Side-chain substitutions in a minibinder against an Hpt domain-containing protein

The target is an Hpt domain-containing protein from Limnobacter.

Target sequence: MTKTNESKIRLSGLIDMDDTLQRLGDDQQLFYQVLRWFAADLPNTLAGIETCLVSGDAQKTREAVHKLKGSAANAGATGLHAMVVEAEQLCKANELAKVKTRMVSVRQEINQIITLIEQLDD

Starting binder sequence: SKEENERTAKENIKQIIELAKELGKKDPEALKEPGKVVDAVVPYDPDTDIVYADVPIGDGPETERVLAEEFLEDLSLVDLAVFLSQIKIALAQ

Predicted structure:
């Protein structure tokens, strides 16, 4: 089993690979490009959410979290999406301390996704 | 590259607008419901020949209508690629 194949297996636990490929018209080249764009976007998206949390502005934090929710859904990152849906509800409730706590798990899953997608380029 | 990504985004936005016009002429109801790709409804107005985006204001049913290009320019390449693919699939049906 190659390093790339091992990464695909591990990534399938974090990304619904079949569903996302289907939504991209079964275009495998486009699918892997979408994964690469997703991984490339995640650090800035995460930093934006964390900056808004520090500011204490629940509306701006919600907007930043909502952006991640949309891209996670589009990429098929179903576990990440579920966590971000909960984080958005907490923003709506102005529970930013709880959002900060939930962001620990969100950051951990984002880091795993980035690592595994980057290993596909090897 | 950053430059290549910007070019791809512009090309995808152009295609989305062109195909949204085609879909709106073929099936006017297809563009009136938000999909899981984006929050906004992307209507085609045959009187002006313009594709708009009805972007939600807050949590309620209210929307603000902007030009589709203005809305699409804020989307990631991930979002644009999936949206474009979904329009192509809808046109094929």
């Amino acid at each position: 089993m190659t390093k790339t194949n091992e990464s695909k297996i591990r990534l399938s636990g974090l990304i619904d690979m079949d569903d996302t490929l289907q939504r991209l018209g079964d275009d495998q080249q486009l699918f892997y490009q979408v994964l690469r764009w997703f991984a490339a976007d995640l650090p800035n998206t995460l930093a934006g959410i964390e900056t808004c949390l520090v500011s204490g502005d629940a509306q701006k934090t919600r907007e930043a979290v909502h952006k991640l929710k949309g891209s996670a859904a589009n990429a098929g990152a179903t576990g990440l999406h579920a966590m971000v849906v909960e984080a958005e509800q907490l923003c709506k409730a102005n529970e930013l301390a709880k959002v900060k706590t939930r962001m620990v798990s969100v950051r951990q899953e984002i880091n795993q996704i980035i690592t595994l997608i980057e290993q596909l380029d090897d | 590259s950053k430059e290549e990504n910007e070019r791809t985004a512009k090309e995808n936005i152009k295609q989305i607008i062109e195909l949204a016009k085609e879909l709106g002429k073929k099936d006017p109801e297809a563009l009136k419901e938000p999909g899981k790709v984006v929050d906004a409804v992307v209507p085609y107005d045959p009187d002006t020949d313009i594709v708009y985006a009805d972007v939600p204001i807050g949590d309620g049913p209210e929307t603000e209508r902007v030009l589709a290009e203005e809305f699409l320019e804020d989307l990631s390449l991930v979002d644009l690629a999936v949206f474009l693919s979904q329009i192509k699939i809808a046109l094929a049906q």

All structures and outcomes here come from prediction, and none reflects a measured affinity.

1. With Asn12→Phe, in the binder's first helix, the modelled interaction gets stronger. Asn12 has no lasting contact with the target, whereas the phenylalanine lies against target Trp37, which binder Thr8, Leu77 and Val78 already touch. An aromatic ring suits the broad face of an indole, and the gain probably comes from burying more of that surface. This candidate becomes the parent sequence.

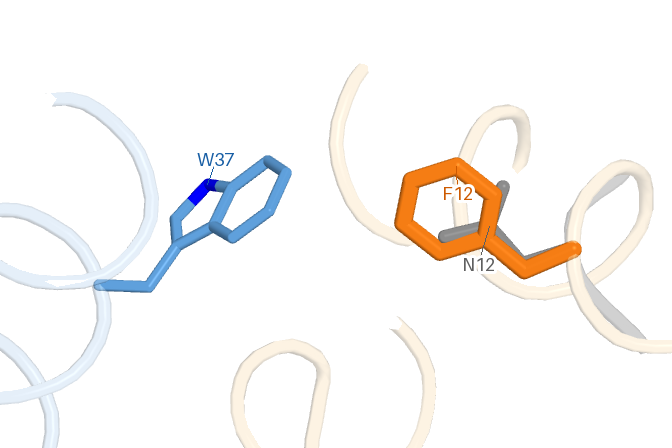
Asn12→Phe beside target Trp37, with the old side chain in gray, the new one in orange and the target in blue. In every panel, a dashed line is a polar contact in that particular model; the text goes by what most predictions agree on, which may be fewer bonds.

2. Asn5→Thr leaves computed binding essentially unchanged. In the parent sequence, Asn5 of the first helix only grazes target Trp37, and the shorter, branched threonine makes no regular contact. So marginal a touch appears to be worth little. The substitution is not kept.

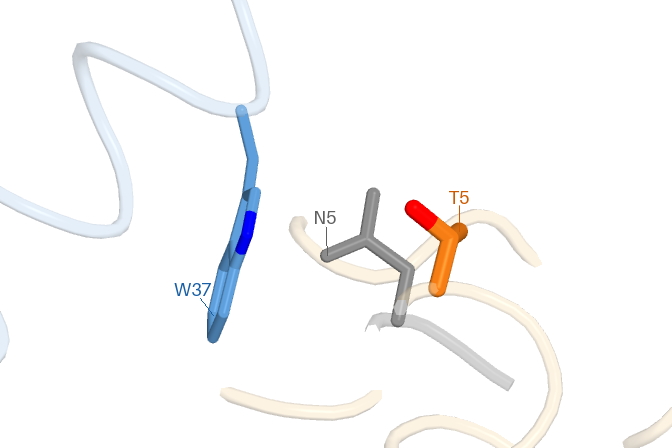
Asn5→Thr, shown with target Trp37.

3. The candidate carrying Asp27→Asn is about as likely to bind as the parent sequence, by the model. Neither residue engages the target from this binder loop, so removing the negative charge has no evident partner to affect. Asp27 stays.

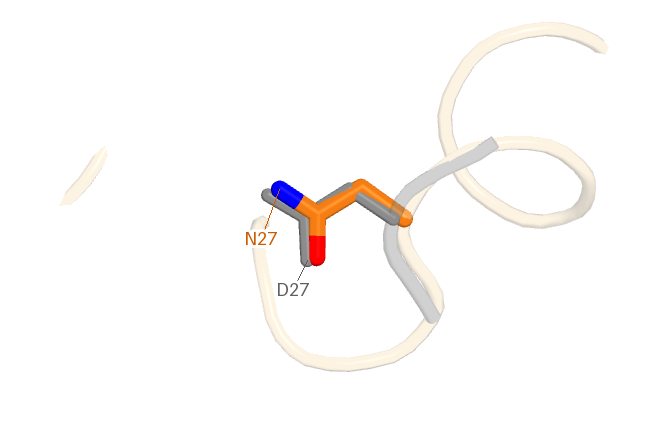
Asp27→Asn, with no target residue near enough to be drawn.

4. Under Phe12→Tyr/Asp79→Asn/Ser85→Ala, the modelled interaction holds level. Each new residue takes over its predecessor's role: Tyr12 rests against target Trp37 and, in the binder's third helix, Asn79 hydrogen-bonds to target Asn74 while Ala85 touches target Leu24. Binder Val78 does lose its contact with target Asn74. Ring character, hydrogen-bonding reach and small size seem to be what these sites ask for, although opposing effects could be cancelling. The parent sequence is retained.

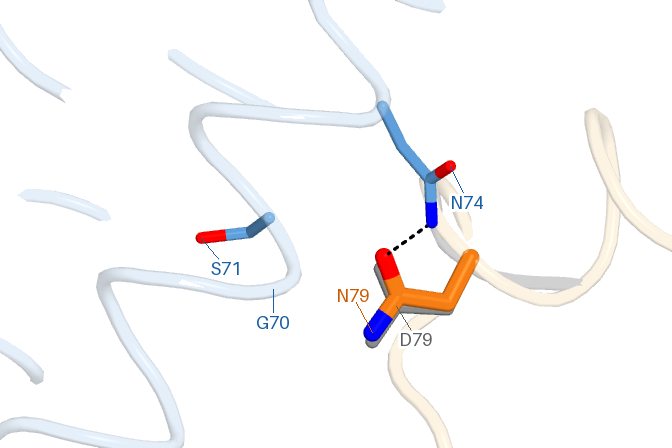
Asp79→Asn, shown with target Gly70, Ser71 and Asn74.

5. Asp79→Gln gives a candidate that is expected to be a weaker binder. The aspartate's hydrogen bond to target Asn74 gives way to a glancing contact. Since the neutral asparagine keeps that bond in candidate 4, the likelier fault is length: one extra methylene may carry the amide past its partner. The substitution is dropped.

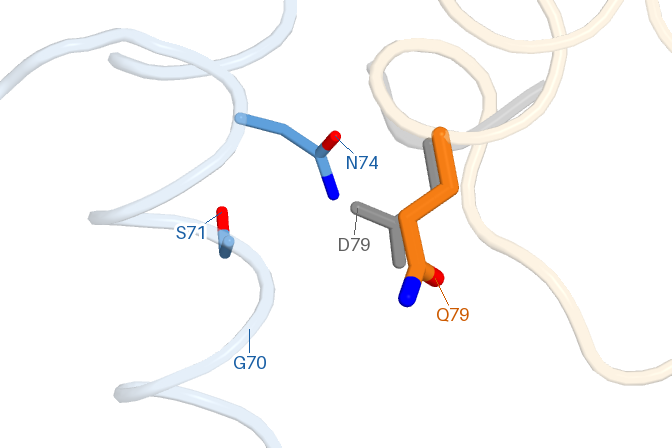
Asp79→Gln beside target Gly70, Ser71 and Asn74.

6. With Asp59→Val/Asp79→Tyr/Ser85→Gly, computed binding goes down sharply. The model cannot place this candidate on the target with confidence, so only the old contacts can be read. Asp59, in a binder loop, forms a salt bridge with target Arg62 that valine cannot make. Tyrosine is far bulkier than the aspartate that bonds to target Asn74, and glycine removes the side chain touching target Leu24 while tending to loosen a helix. Any of these could contribute, and none is carried forward.

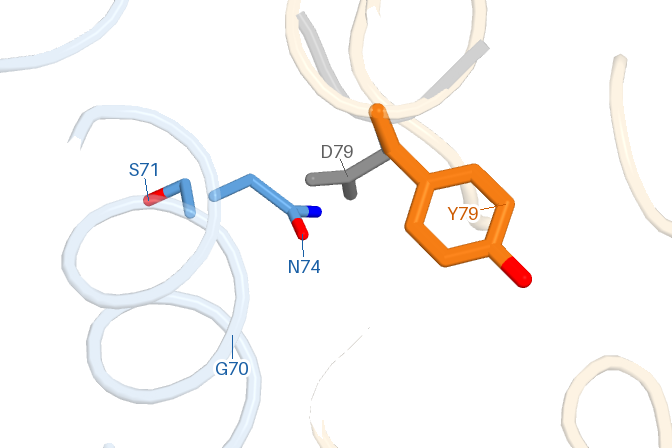
Asp79→Tyr, shown with target Gly70, Ser71 and Asn74.

7. Asn5→Gln/Thr8→Ser/Ala81→Leu makes the binder much less likely to bind, by the model. Gln5 brushes target Trp37 much as the asparagine does, while Ser8, lacking threonine's methyl group, lets go of that ring. In the third helix, Ala81 lightly touches target Leu24, Leu30, Val34 and Trp37, and the leucine presses against Leu30, Val34 and Trp37. More hydrophobic contact would ordinarily help, so the leucine may be crowding a tight space, or the loss at position 8 may dominate. The parent sequence stands.

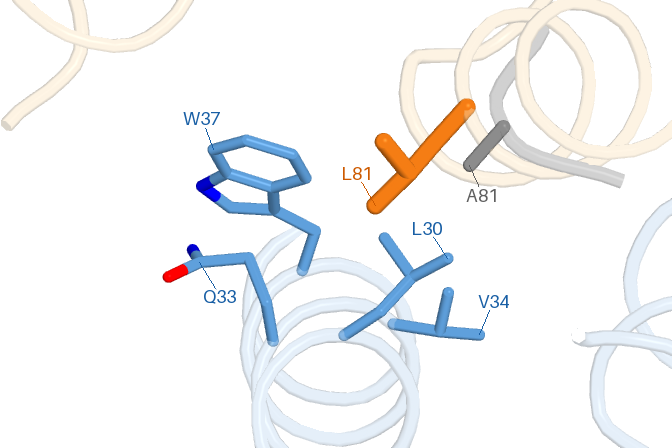
Ala81→Leu among target Leu30, Gln33, Val34 and Trp37.

8. For Phe12→Leu/Ala81→His/Ile89→Thr, the modelled interaction gets far weaker, and no reliable arrangement of the complex emerges. Leucine takes away the aromatic ring beside target Trp37, histidine brings a polar ring to the greasy surroundings of Ala81, and threonine shortens the third-helix side chain that meets target Gly25. Both candidates that enlarge position 81 fare badly, but neither isolates that change. All three substitutions are discarded.

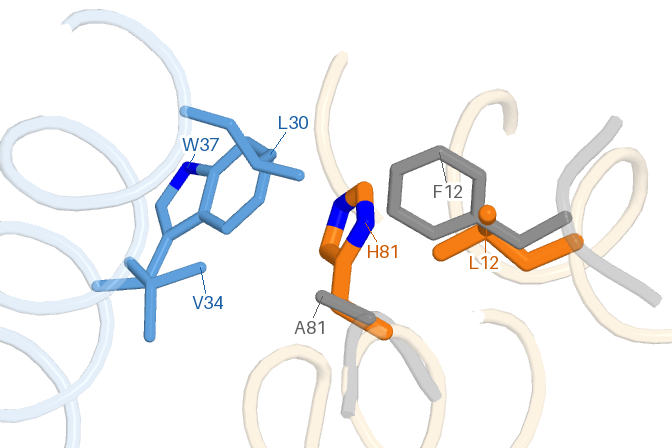
Ala81→His and Phe12→Leu, shown with target Leu30, Val34 and Trp37.

9. Computed binding goes down steeply with Val82→Glu. The valine, in the third helix, sits against target Asn74. Glutamate keeps that contact and also reaches target Arg23, forming a salt bridge, so the contacts alone do not explain the loss. One possibility is that partly burying a carboxylate costs more than the ion pair repays. The parent sequence keeps its valine.

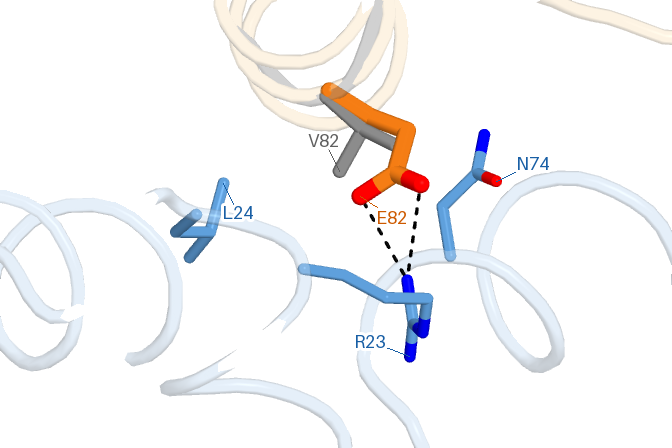
Val82→Glu beside target Arg23, Leu24 and Asn74.

10. The candidate with Asp59→Pro/Leu77→Ile/Val82→Arg is expected to be a much weaker binder, and its position on the target is uncertain. Proline gives up the salt bridge to target Arg62 and constrains the binder's loop. Isoleucine moves the branch point of a third-helix side chain that leans on target Trp37. Arginine puts a long, positive group where valine meets target Asn74, close to the like charge of target Arg23. The blame cannot be divided, and the candidate is set aside.

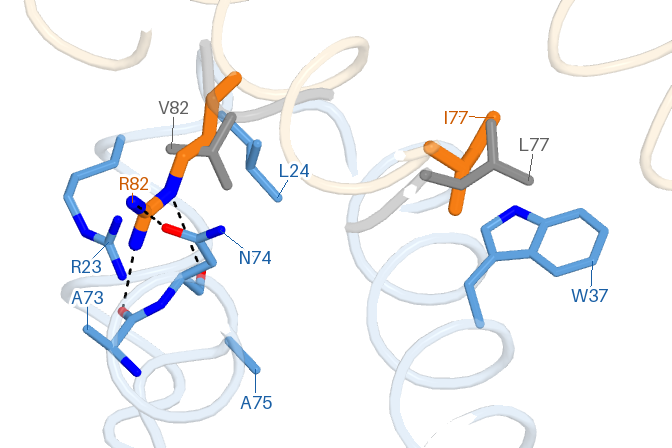
Val82→Arg and Leu77→Ile, shown with target Arg23, Leu24, Trp37 and Asn74.

11. With Gly35→Ser/Asp47→Glu/Val82→Ala, computed binding goes up. Positions 35 and 47 lie in binder loops and engage the target neither before nor after. Ala82 preserves the valine's contact with target Asn74, while binder Gln86 loses its hydrogen bond to the backbone of target Arg23. No new contact accounts for the gain. A smaller residue may let the helix settle more comfortably, or serine may steady its loop, but the effects are not separated. This candidate becomes the parent sequence, with all three substitutions.

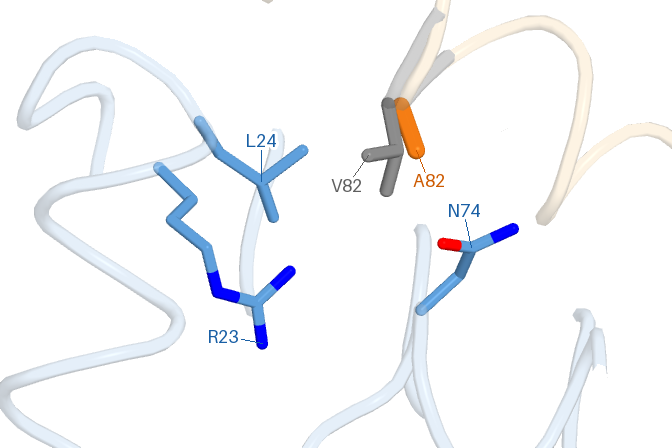
Val82→Ala beside target Arg23, Leu24 and Asn74.

12. The modelled interaction gets much weaker with Val78→Met. From the third helix, the valine nestles among target Val34, Trp37, Phe38 and Asn74. Methionine reaches on to target Ser71 and Ala75 but leaves Trp37. Binder Asn5 also loses the hydrogen bond it makes to that tryptophan in the current parent sequence, and binder Ala82 parts from target Asn74. The site appears to need a compact shape as well as hydrophobicity, since a longer chain disturbs the neighbouring contacts. Val78 stays.

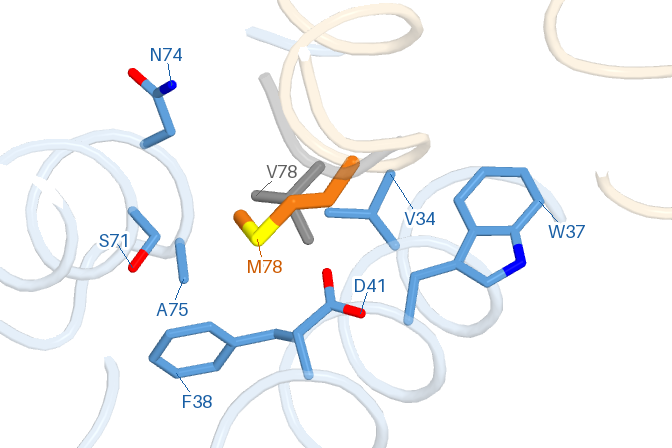
Val78→Met among target Val34, Trp37, Phe38, Ser71, Asn74 and Ala75.

13. Ser76→Gly yields a candidate far less likely to bind, by the model. The serine, in the loop just before the third helix, makes only faint contact with target Asp41, and glycine makes none. Yet the binder shifts on the target, and the hydrogen bonds from binder Asn5 to target Trp37 and from binder Asp39 to target His66 disappear. A serine in such a place often caps a helix, so its value may lie in holding the binding surface in shape. The substitution is not adopted.

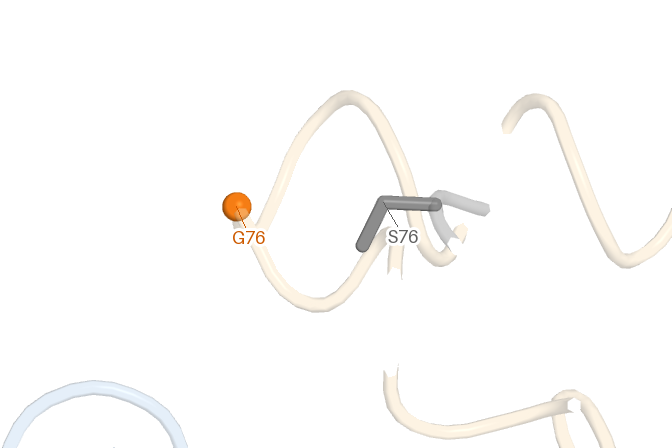
Ser76→Gly, with the old binder laid onto the new pose and no target residue near enough to be drawn.

14. Asp39→Tyr/Val78→His/Ile89→Leu sends computed binding down by a wide margin, leaving no trustworthy model of the complex. Tyrosine replaces the loop aspartate that hydrogen-bonds to target His66. Histidine puts a larger, polar ring into the largely hydrophobic site of Val78, and leucine reshapes the side chain that now rests on target Arg23. Candidate 12 makes position 78 a reasonable suspect, though the others may share the cost. The parent sequence is unchanged.

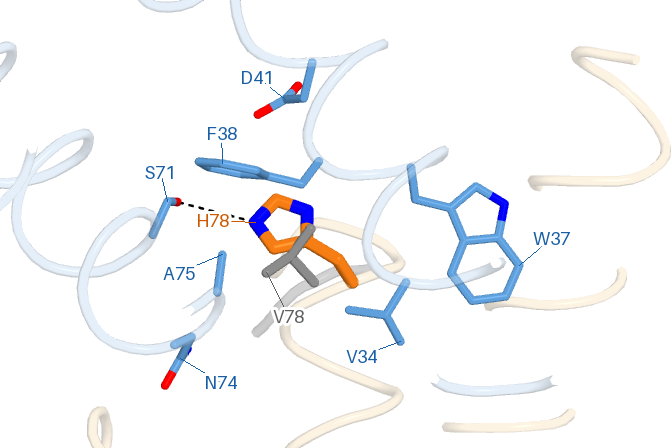
Val78→His, shown with target Val34, Trp37, Phe38 and Asn74.

15. With Asn5→Val/Thr8→Asp/Ala82→Leu, the candidate is expected to be a weaker binder. Val5 cannot hydrogen-bond to target Trp37, and the charged Asp8 only skims the ring that threonine lies against. Leu82 trades target Asn74 for Arg23 and Leu24. Elsewhere, binder Asp39 loses its bond to target His66, and binder Val78 its contact with target Asn74. The new hydrophobic contacts apparently fail to repay these losses, and the substitutions are dropped.

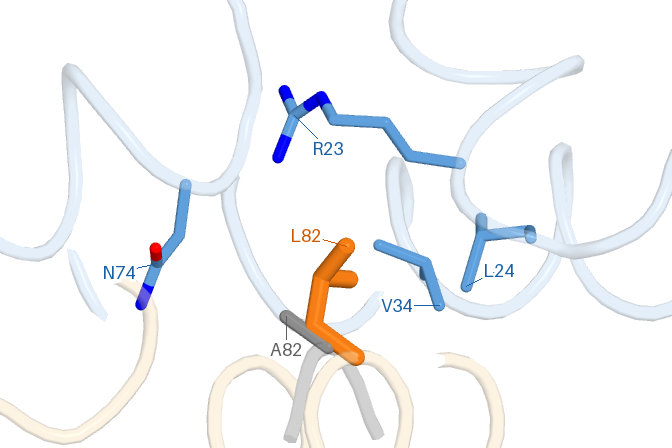
Ala82→Leu beside target Arg23, Leu24, Val34 and Asn74.

16. Val78→Arg makes the modelled interaction far weaker, and the binder no longer finds a convincing place on the target. A long, charged side chain is poorly matched to the hollow that valine fills among target Val34, Trp37, Phe38 and Asn74. Methionine, histidine and arginine differ chemically but are all larger than valine, which points to size as a shared problem. Valine is retained.

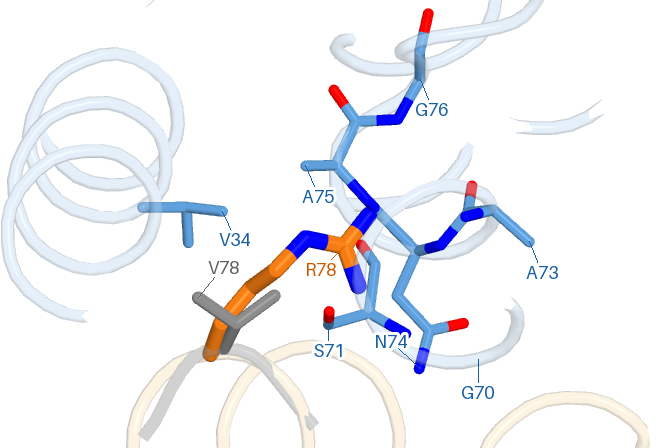
Val78→Arg, with the variant laid onto the earlier design's pose, near target Val34, Ser71, Asn74 and Ala75.

17. After Ile50→Glu, computed binding stays about where it was. The change from a hydrophobic to a charged side chain is drastic, but neither engages the target from this binder loop. The parent sequence is kept.

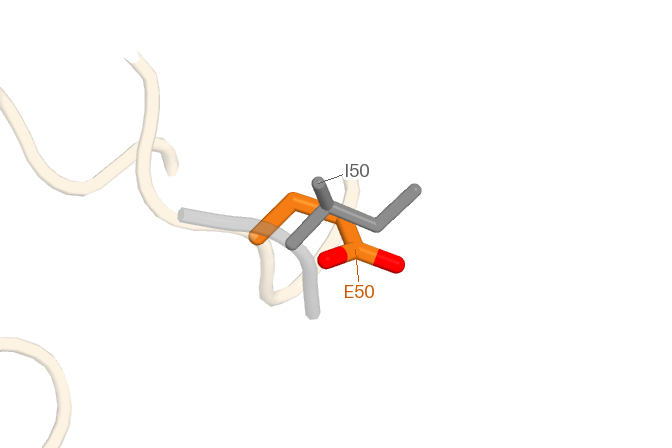
Ile50→Glu, with no target residue near enough to be drawn.

The best design overall is candidate 11, which carries Asn12→Phe/Gly35→Ser/Asp47→Glu/Val82→Ala. It is expected to be a stronger binder than the starting design, and its interface is predicted with confidence.

Final binder sequence: SKEENERTAKEFIKQIIELAKELGKKDPEALKEPSKVVDAVVPYDPETDIVYADVPIGDGPETERVLAEEFLEDLSLVDLAAFLSQIKIALAQ

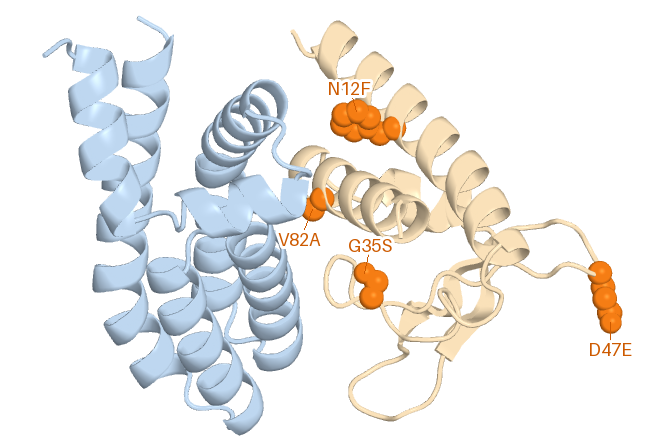
The whole final complex, with the target in pale blue, the binder in pale orange and the side chains that differ from the start as orange spheres.

The predictions favor a binder that surrounds target Trp37, with an aromatic ring at position 12 supported by Thr8, Leu77 and a hydrogen bond from Asn5. Binder position 78 needs a compact hydrophobic side chain, valine being the best of those tried, to fit against target Val34, Trp37 and Phe38. Target Asn74 is served by a backbone hydrogen bond from binder Val37, a short polar residue at position 79 and a small nonpolar one at position 82. The favored design also pairs binder Asp39 with target His66 and binder Asp59 with target Arg62, and rests binder Ser85 and Ile89 against target Leu24 and Arg23, though none of these positions is varied alone.

The predictions disfavor longer side chains at binder positions 78 and 79, glutamate at 82, glycine at 76 and, less certainly, bulk at 81 or the loss of Thr8. On this target, an added contact appears to help only when it leaves the close fit around Trp37 and Asn74 intact.